# Mutational analysis of a minibinder against a Romboutsia HTH domain-containing protein

Target, an HTH domain-containing protein from Romboutsia (possibly a single domain of it): MIDDERFLFKKDEEIAISFLEKLYYFIEEYKFSLETISRLTRIDLKKLNEFYYNSGKLHYDELSLIKKVVVLPFENVFEIAEHNYVHVIEIQKELNNLKKLNSLKGELS

Starting design, a 70-residue minibinder: NNLSDSEIELYILAAERVLRRRYGISGFPPELRDIAVDSVQNAAESESDEDDAQRAILRVLNFLVVFAAQ

The site was largely helical. Binder helix 1 lay along target residues H87 to L98, and helix 2 met the target's K31–S33 loop and the helix after it. Binder helix 3 covered a hydrophobic patch formed by target Y30, F32, F74, V77 and F78, and also reached H87, V88 and I91. All structures and binding effects described here were computed, and none was measured.

## 1. A53R

Binder A53, in helix 3, had no stable contact with the target. Predicted binding was essentially unchanged by arginine. R53 found no lasting partner either, which probably explains the indifference, and the starting design remained the baseline.

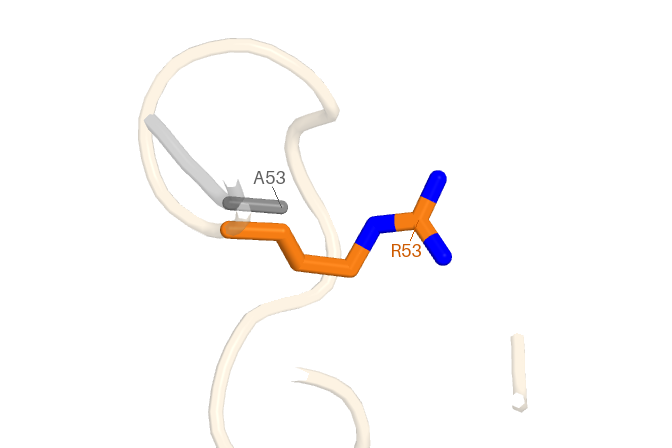
A53R, with the old side chain in gray and the new in orange; target residues, blue in close-ups, are too distant to appear. These views use one predicted model apiece and draw its polar contacts as dashes; a bond that most other predictions lack is treated as absent in the text.

## 2. R17L/N62E

Binder R17 (helix 1) formed a salt bridge with target E94 and lay against L98. Binder N62 (helix 3) hydrogen-bonded to target H87 and the A81 backbone. Predicted affinity fell sharply. The complex could not be modelled reliably, leaving the new contacts unknown. Losing a cation and a hydrogen-bond donor may both have contributed.

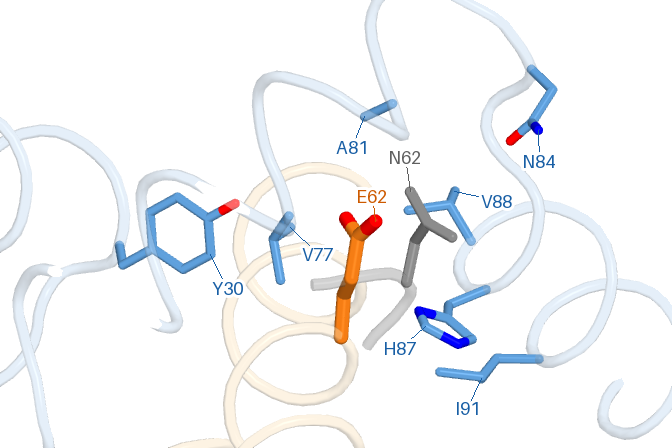
N62E among target residues including A81, N84, H87 and V88.

## 3. F67W

Binder F67, late in helix 3, rested on target F74 and V77. The calculation favored tryptophan, and this candidate became the baseline. W67 kept those partners and reached target L40, suggesting that the larger ring covered the hydrophobic patch more fully. Binder R59 also gained a hydrogen bond to target Y25.

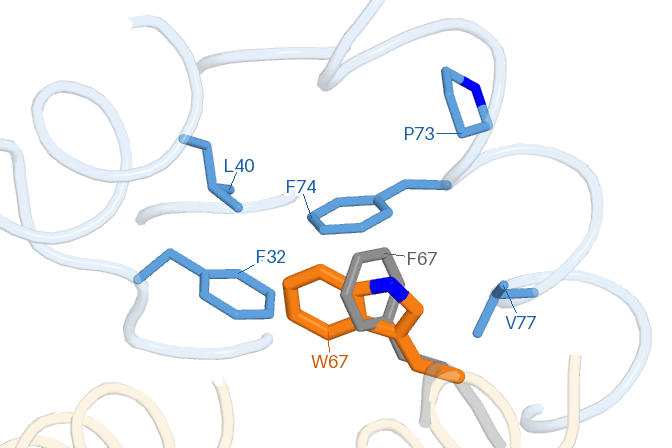
F67W with target F32, L40, P73, F74 and V77.

## 4. R17W/V18H

In helix 1, binder R17 paired with target E94, while binder V18 touched target E90 and I91. Predicted binding was reduced. W17 still met target E94 but lost the salt bridge and the L98 contact. H18 hydrogen-bonded to target H87, which lost its bond to binder N62, and binder R22 separated from target E90. Poorer charge pairing was a plausible cause.

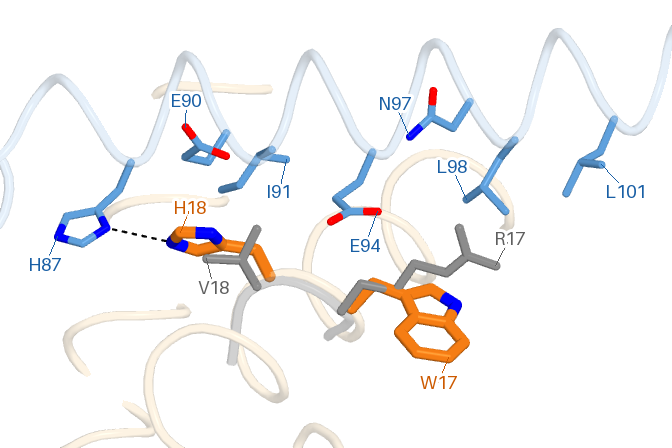
R17W/V18H with target residues including H87, E90, E94 and L98.

## 5. V66I

Binder V66, in helix 3, contacted target V77, I80 and A81. Isoleucine left predicted affinity about level and was not adopted. The longer side chain also reached target H87, but binder N62 lost its hydrogen bond to the target A81 backbone, so the effects may have cancelled.

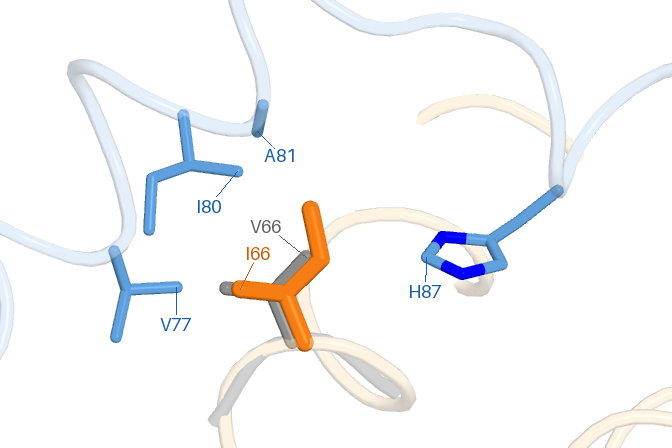
V66I with target V77, I80, A81 and H87.

## 6. S39N/V66I

Binder S39, in helix 2, only grazed target Y30, K31 and F32; its mutation was combined with V66I. Predicted affinity rose, and both mutations were carried forward. N39 hydrogen-bonded to the target Y30 backbone and settled against K31 and F32, while I66 behaved as before. Because V66I alone had been neutral, the gain probably came from the longer reach of asparagine's amide, although cooperation with I66 was possible.

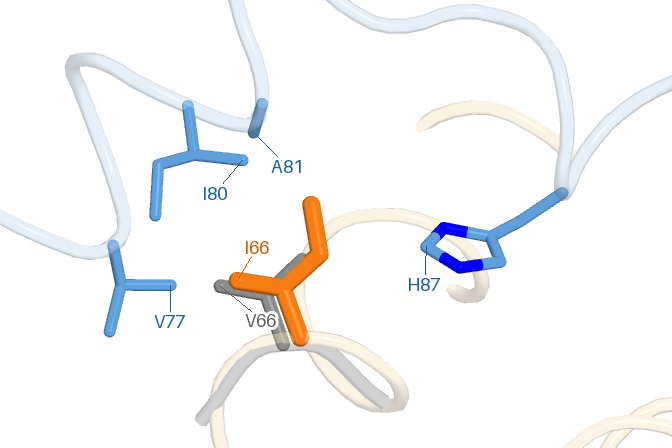
The V66I mutation of this pair, beside target V77, I80, A81 and H87.

## 7. V60L/F63Y

In helix 3, binder V60 touched target Y30 and K31, and binder F63 sat among target F26, Y30, F32, F74, V77, F78 and A81. The pair was strongly disfavored by the calculation. L60 shifted to target F32, while Y63 retained all its neighbors except A81. Burying a hydroxyl in a nonpolar pocket may have been costly, as may the bulkier leucine; their effects were not separated.

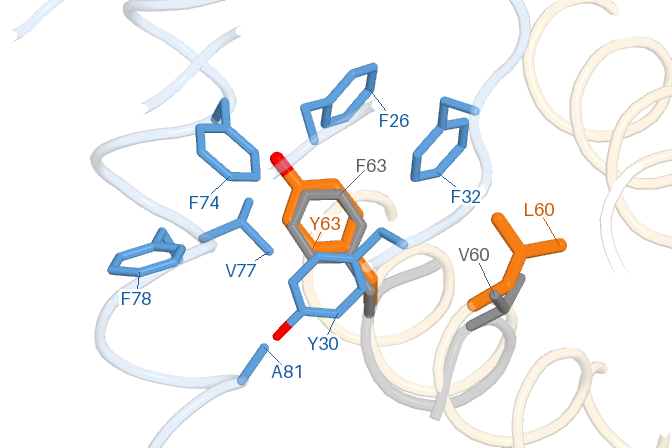
V60L/F63Y with target residues including F26, Y30, F32, F74 and F78.

## 8. N39L/F63L

Binder N39 bonded to the target Y30 backbone, and binder F63 occupied the aromatic pocket. With leucine at both positions, predicted binding was reduced. L39 lost the hydrogen bond and touched only target F32, while L63 no longer reached target F26 or F32. New polar contacts from binder D38 and N42 apparently did not compensate.

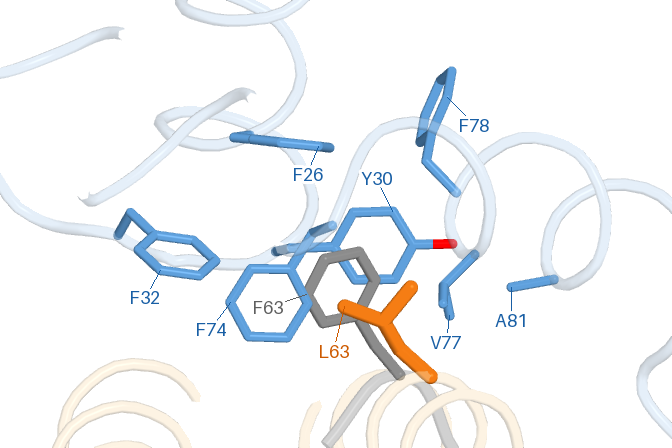
F63L amid target residues including F26, Y30, F32 and F78.

## 9. N62K/F63I

Binder N62, next to the pocket residue F63, hydrogen-bonded in this baseline to target H87 and the N84 backbone. Mutating both caused a large fall in predicted affinity. K62 bonded instead to the target A81 backbone, and I63 lost target F26, F32 and A81. Altered hydrogen bonding, an underfilled pocket, or both could account for this.

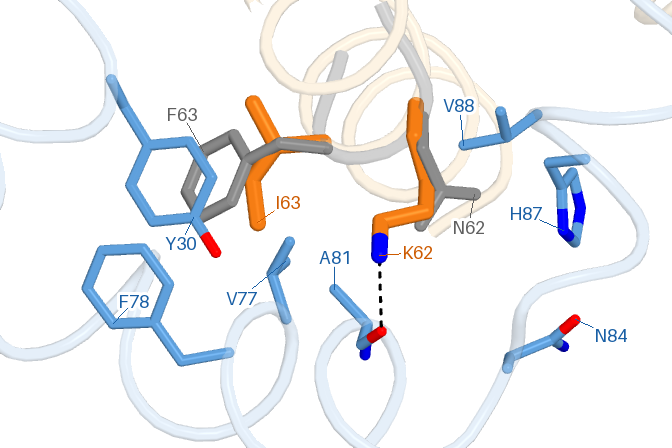
N62K/F63I with target residues including Y30, F78, A81, N84 and H87.

## 10. N39L

Binder N39, which bonded to the target Y30 backbone beside K31 and F32, was now mutated alone. Predicted binding was greatly reduced. L39 still touched target K31 and F32 but could not form the hydrogen bond, and binder I35 and W67 both lost target F32. The amide therefore seemed more important than bulk. The loss exceeded that of candidate 8, so F63L may have softened it there, though how was unclear.

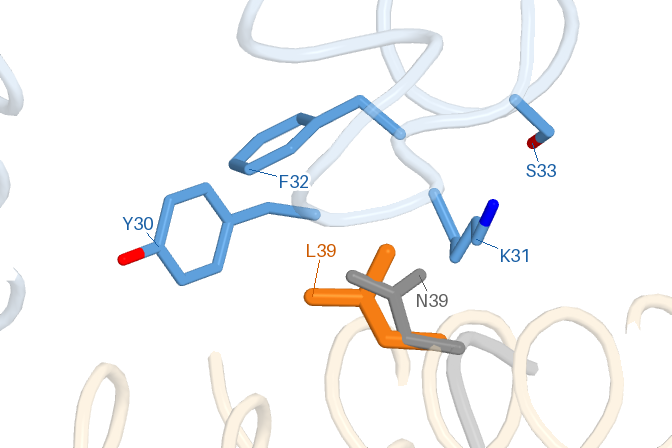
N39L with target Y30, K31, F32 and S33.

## 11. L58N/R59Y

In helix 3, binder L58 lay on target V88, I91 and Q92. Binder R59 formed salt bridges with target E29 and E82, hydrogen-bonded to Y25 and leaned on Y30. The calculation disfavored this candidate. N58 gained a hydrogen bond to target Q92 but lost I91, and Y59 moved to target Y85 and V88. These contacts probably repaid too little of the lost charge pairing and hydrophobic burial.

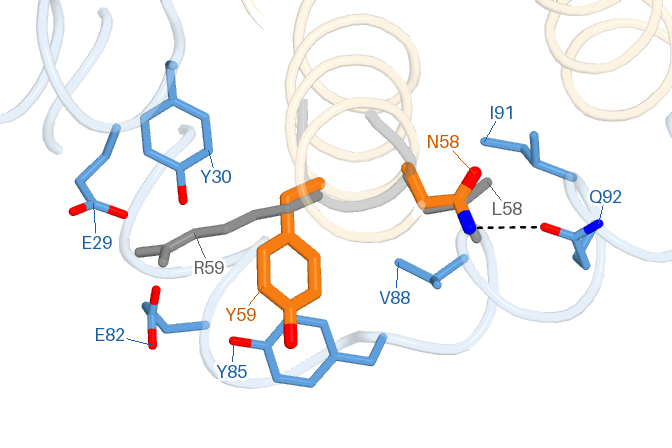
L58N/R59Y with target residues including E29, E82, Y85, V88 and Q92.

## 12. Q54T/V65N

Also in helix 3, binder Q54 brushed target Q92 and L95, and binder V65 touched target H87. Predicted affinity held about steady, and the baseline was kept. T54 remained marginal near target Q92, and N65 still met target H87, consistent with tolerant positions at the edge of the interface.

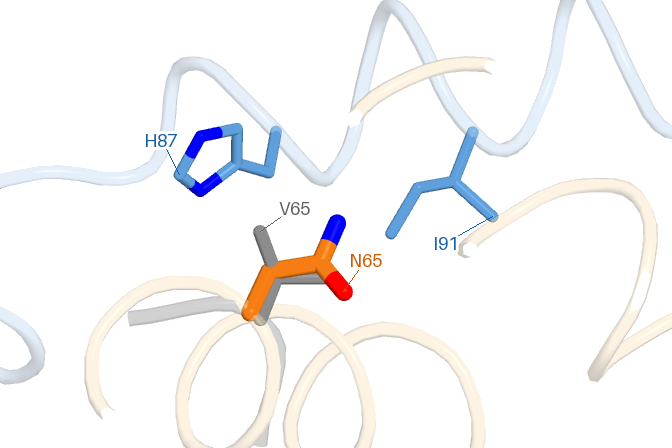
V65N with target H87 and I91.

## 13. R59L/N62M

Binder R59 made polar contacts with target Y25, E29 and E82, as binder N62 did with target N84 and H87. Predicted affinity fell when both became nonpolar. L59 only skimmed the target, and M62 lay on target H87 and V88 without hydrogen bonds. Hydrophobic contact seemed a poor substitute at one or both positions.

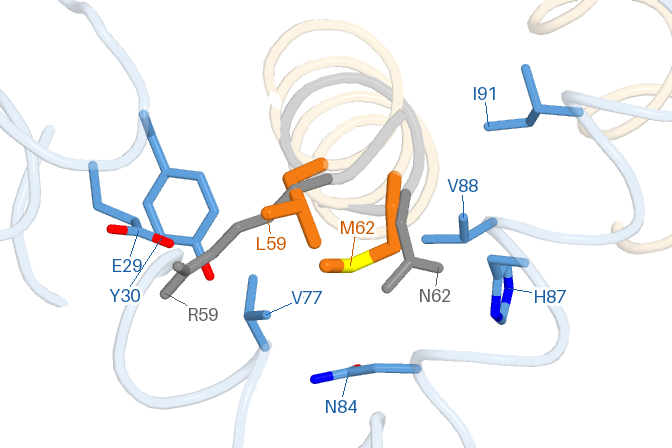
R59L/N62M with target residues including E29, Y30, N84, H87 and V88.

## 14. D38H/W67M

Binder D38, in helix 2, hydrogen-bonded to target S33, and binder W67 now covered target F32, F74 and V77. The mutations reduced predicted binding. H38 lost the bond and made only glancing contact with target R39, while M67 no longer reached target F32. Either change could have loosened the hold on the target loop.

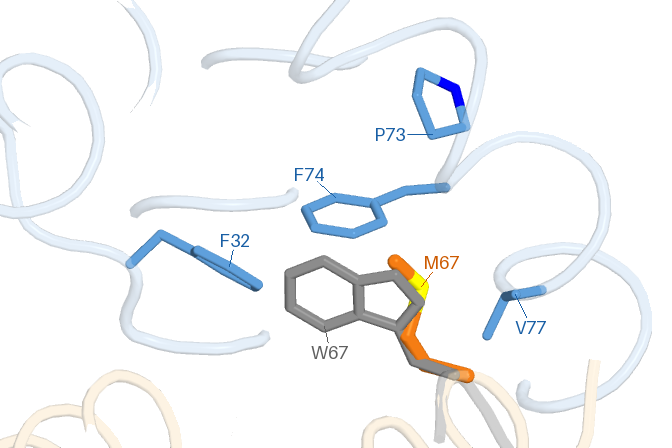
W67M with target F32, P73, F74 and V77.

## 15. V18Y/Y23H

In helix 1, binder V18 contacted target E90 and I91, and binder Y23 hydrogen-bonded to target H87. Predicted binding improved, and both mutations entered the baseline. Y18 kept valine's partners, lay against target H87 and hydrogen-bonded to it. H23 had no persistent contact, and binder N62 lost its hydrogen bonds to the target. Engaging H87 from position 18 may have helped, but neither mutation was tested alone.

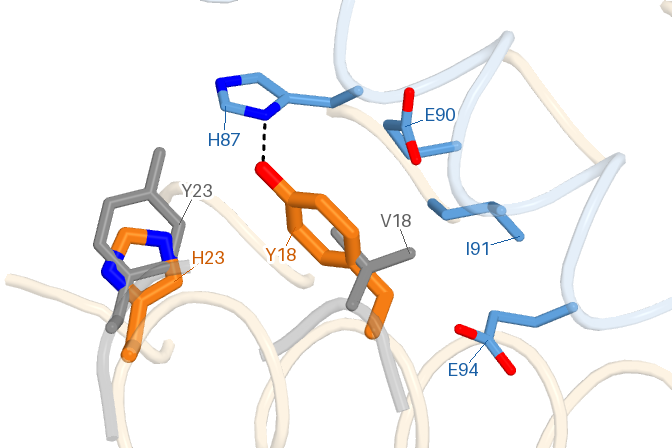
V18Y/Y23H with target H87, E90, I91 and E94.

## 16. E31I/R59K

Binder E31, in helix 2, had no stable target contact, whereas binder R59 engaged target Y25, E29 and Y30. This candidate was disfavored by the calculation. I31 likewise found no partner, and K59 kept target E29 and Y30 but lost the Y25 hydrogen bond. Arginine's guanidinium may thus offer more than charge, although a cost from E31I could not be excluded.

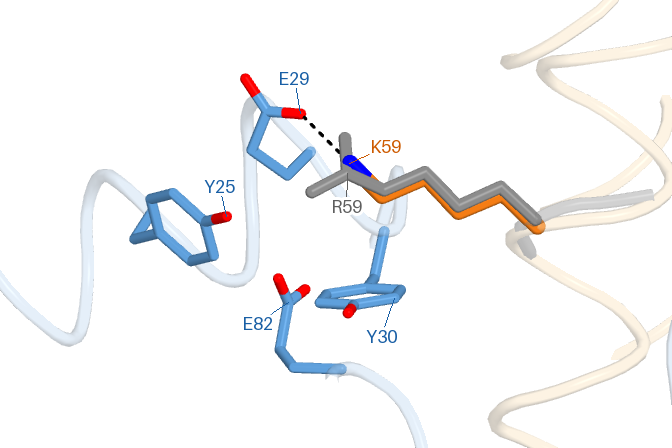
R59K with target Y25, E29, Y30 and E82.

## 17. S6E/Y18V

Binder S6, early in helix 1, lacked a steady partner, and binder Y18 hydrogen-bonded to target H87. Predicted binding was about the same, so the baseline stood. E6 just reached target N102, V18 touched target H87, E90 and I91, and binder H23 and N62 took up hydrogen bonds to H87. Y18 thus appeared replaceable, and Y23H may have contributed to the gain in candidate 15, unless S6E masked a loss here.

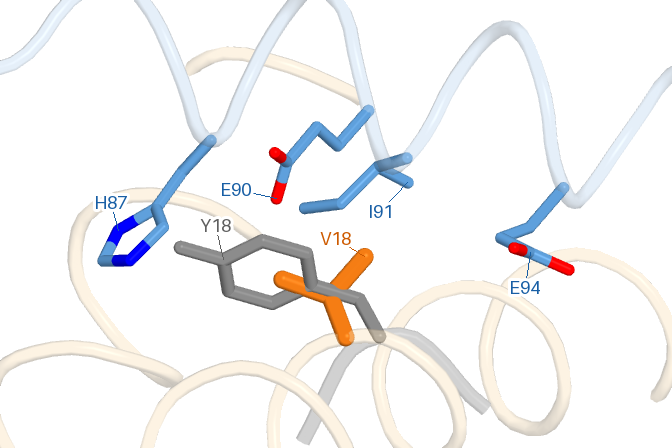
Y18V with target H87, E90, I91 and E94.

## Final design

Candidate 15 was the best overall. It carried V18Y/Y23H/S39N/V66I/F67W, had a confidently modelled interface, and was strongly favored over the starting design by the calculation.

Final sequence: NNLSDSEIELYILAAERYLRRRHGISGFPPELRDIAVDNVQNAAESESDEDDAQRAILRVLNFLVIWAAQ

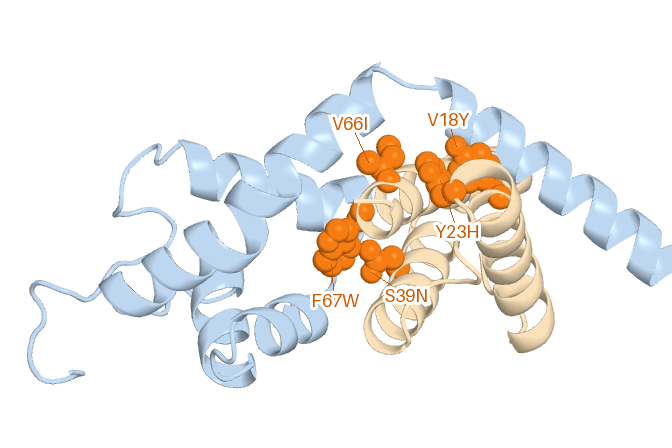
The final complex, with the target in pale blue, the binder in pale orange and the mutated side chains as orange spheres.

## What the target wants from a binder

The predictions favored a hydrophobic center on binder helix 3: F63 in the target's aromatic pocket, tryptophan at 67 over target F32, F74 and V77, and valine or isoleucine at 66. Around it they favored specific polar contacts, most clearly binder N39 bonding to the target Y30 backbone. Paired mutations gave less direct support for binder R59 at target Y25 and E29, binder R17 at target E94, binder D38 at target S33, and binder L58 on target I91. Target H87 accepted hydrogen-bond partners from binder position 18, 23 or 62.

The clearest change to avoid was leucine at binder position 39. Every candidate that replaced binder R17, R59, N62 or F63 also had lower predicted affinity, although each carried a second mutation, and F63L added no evident cost to N39L.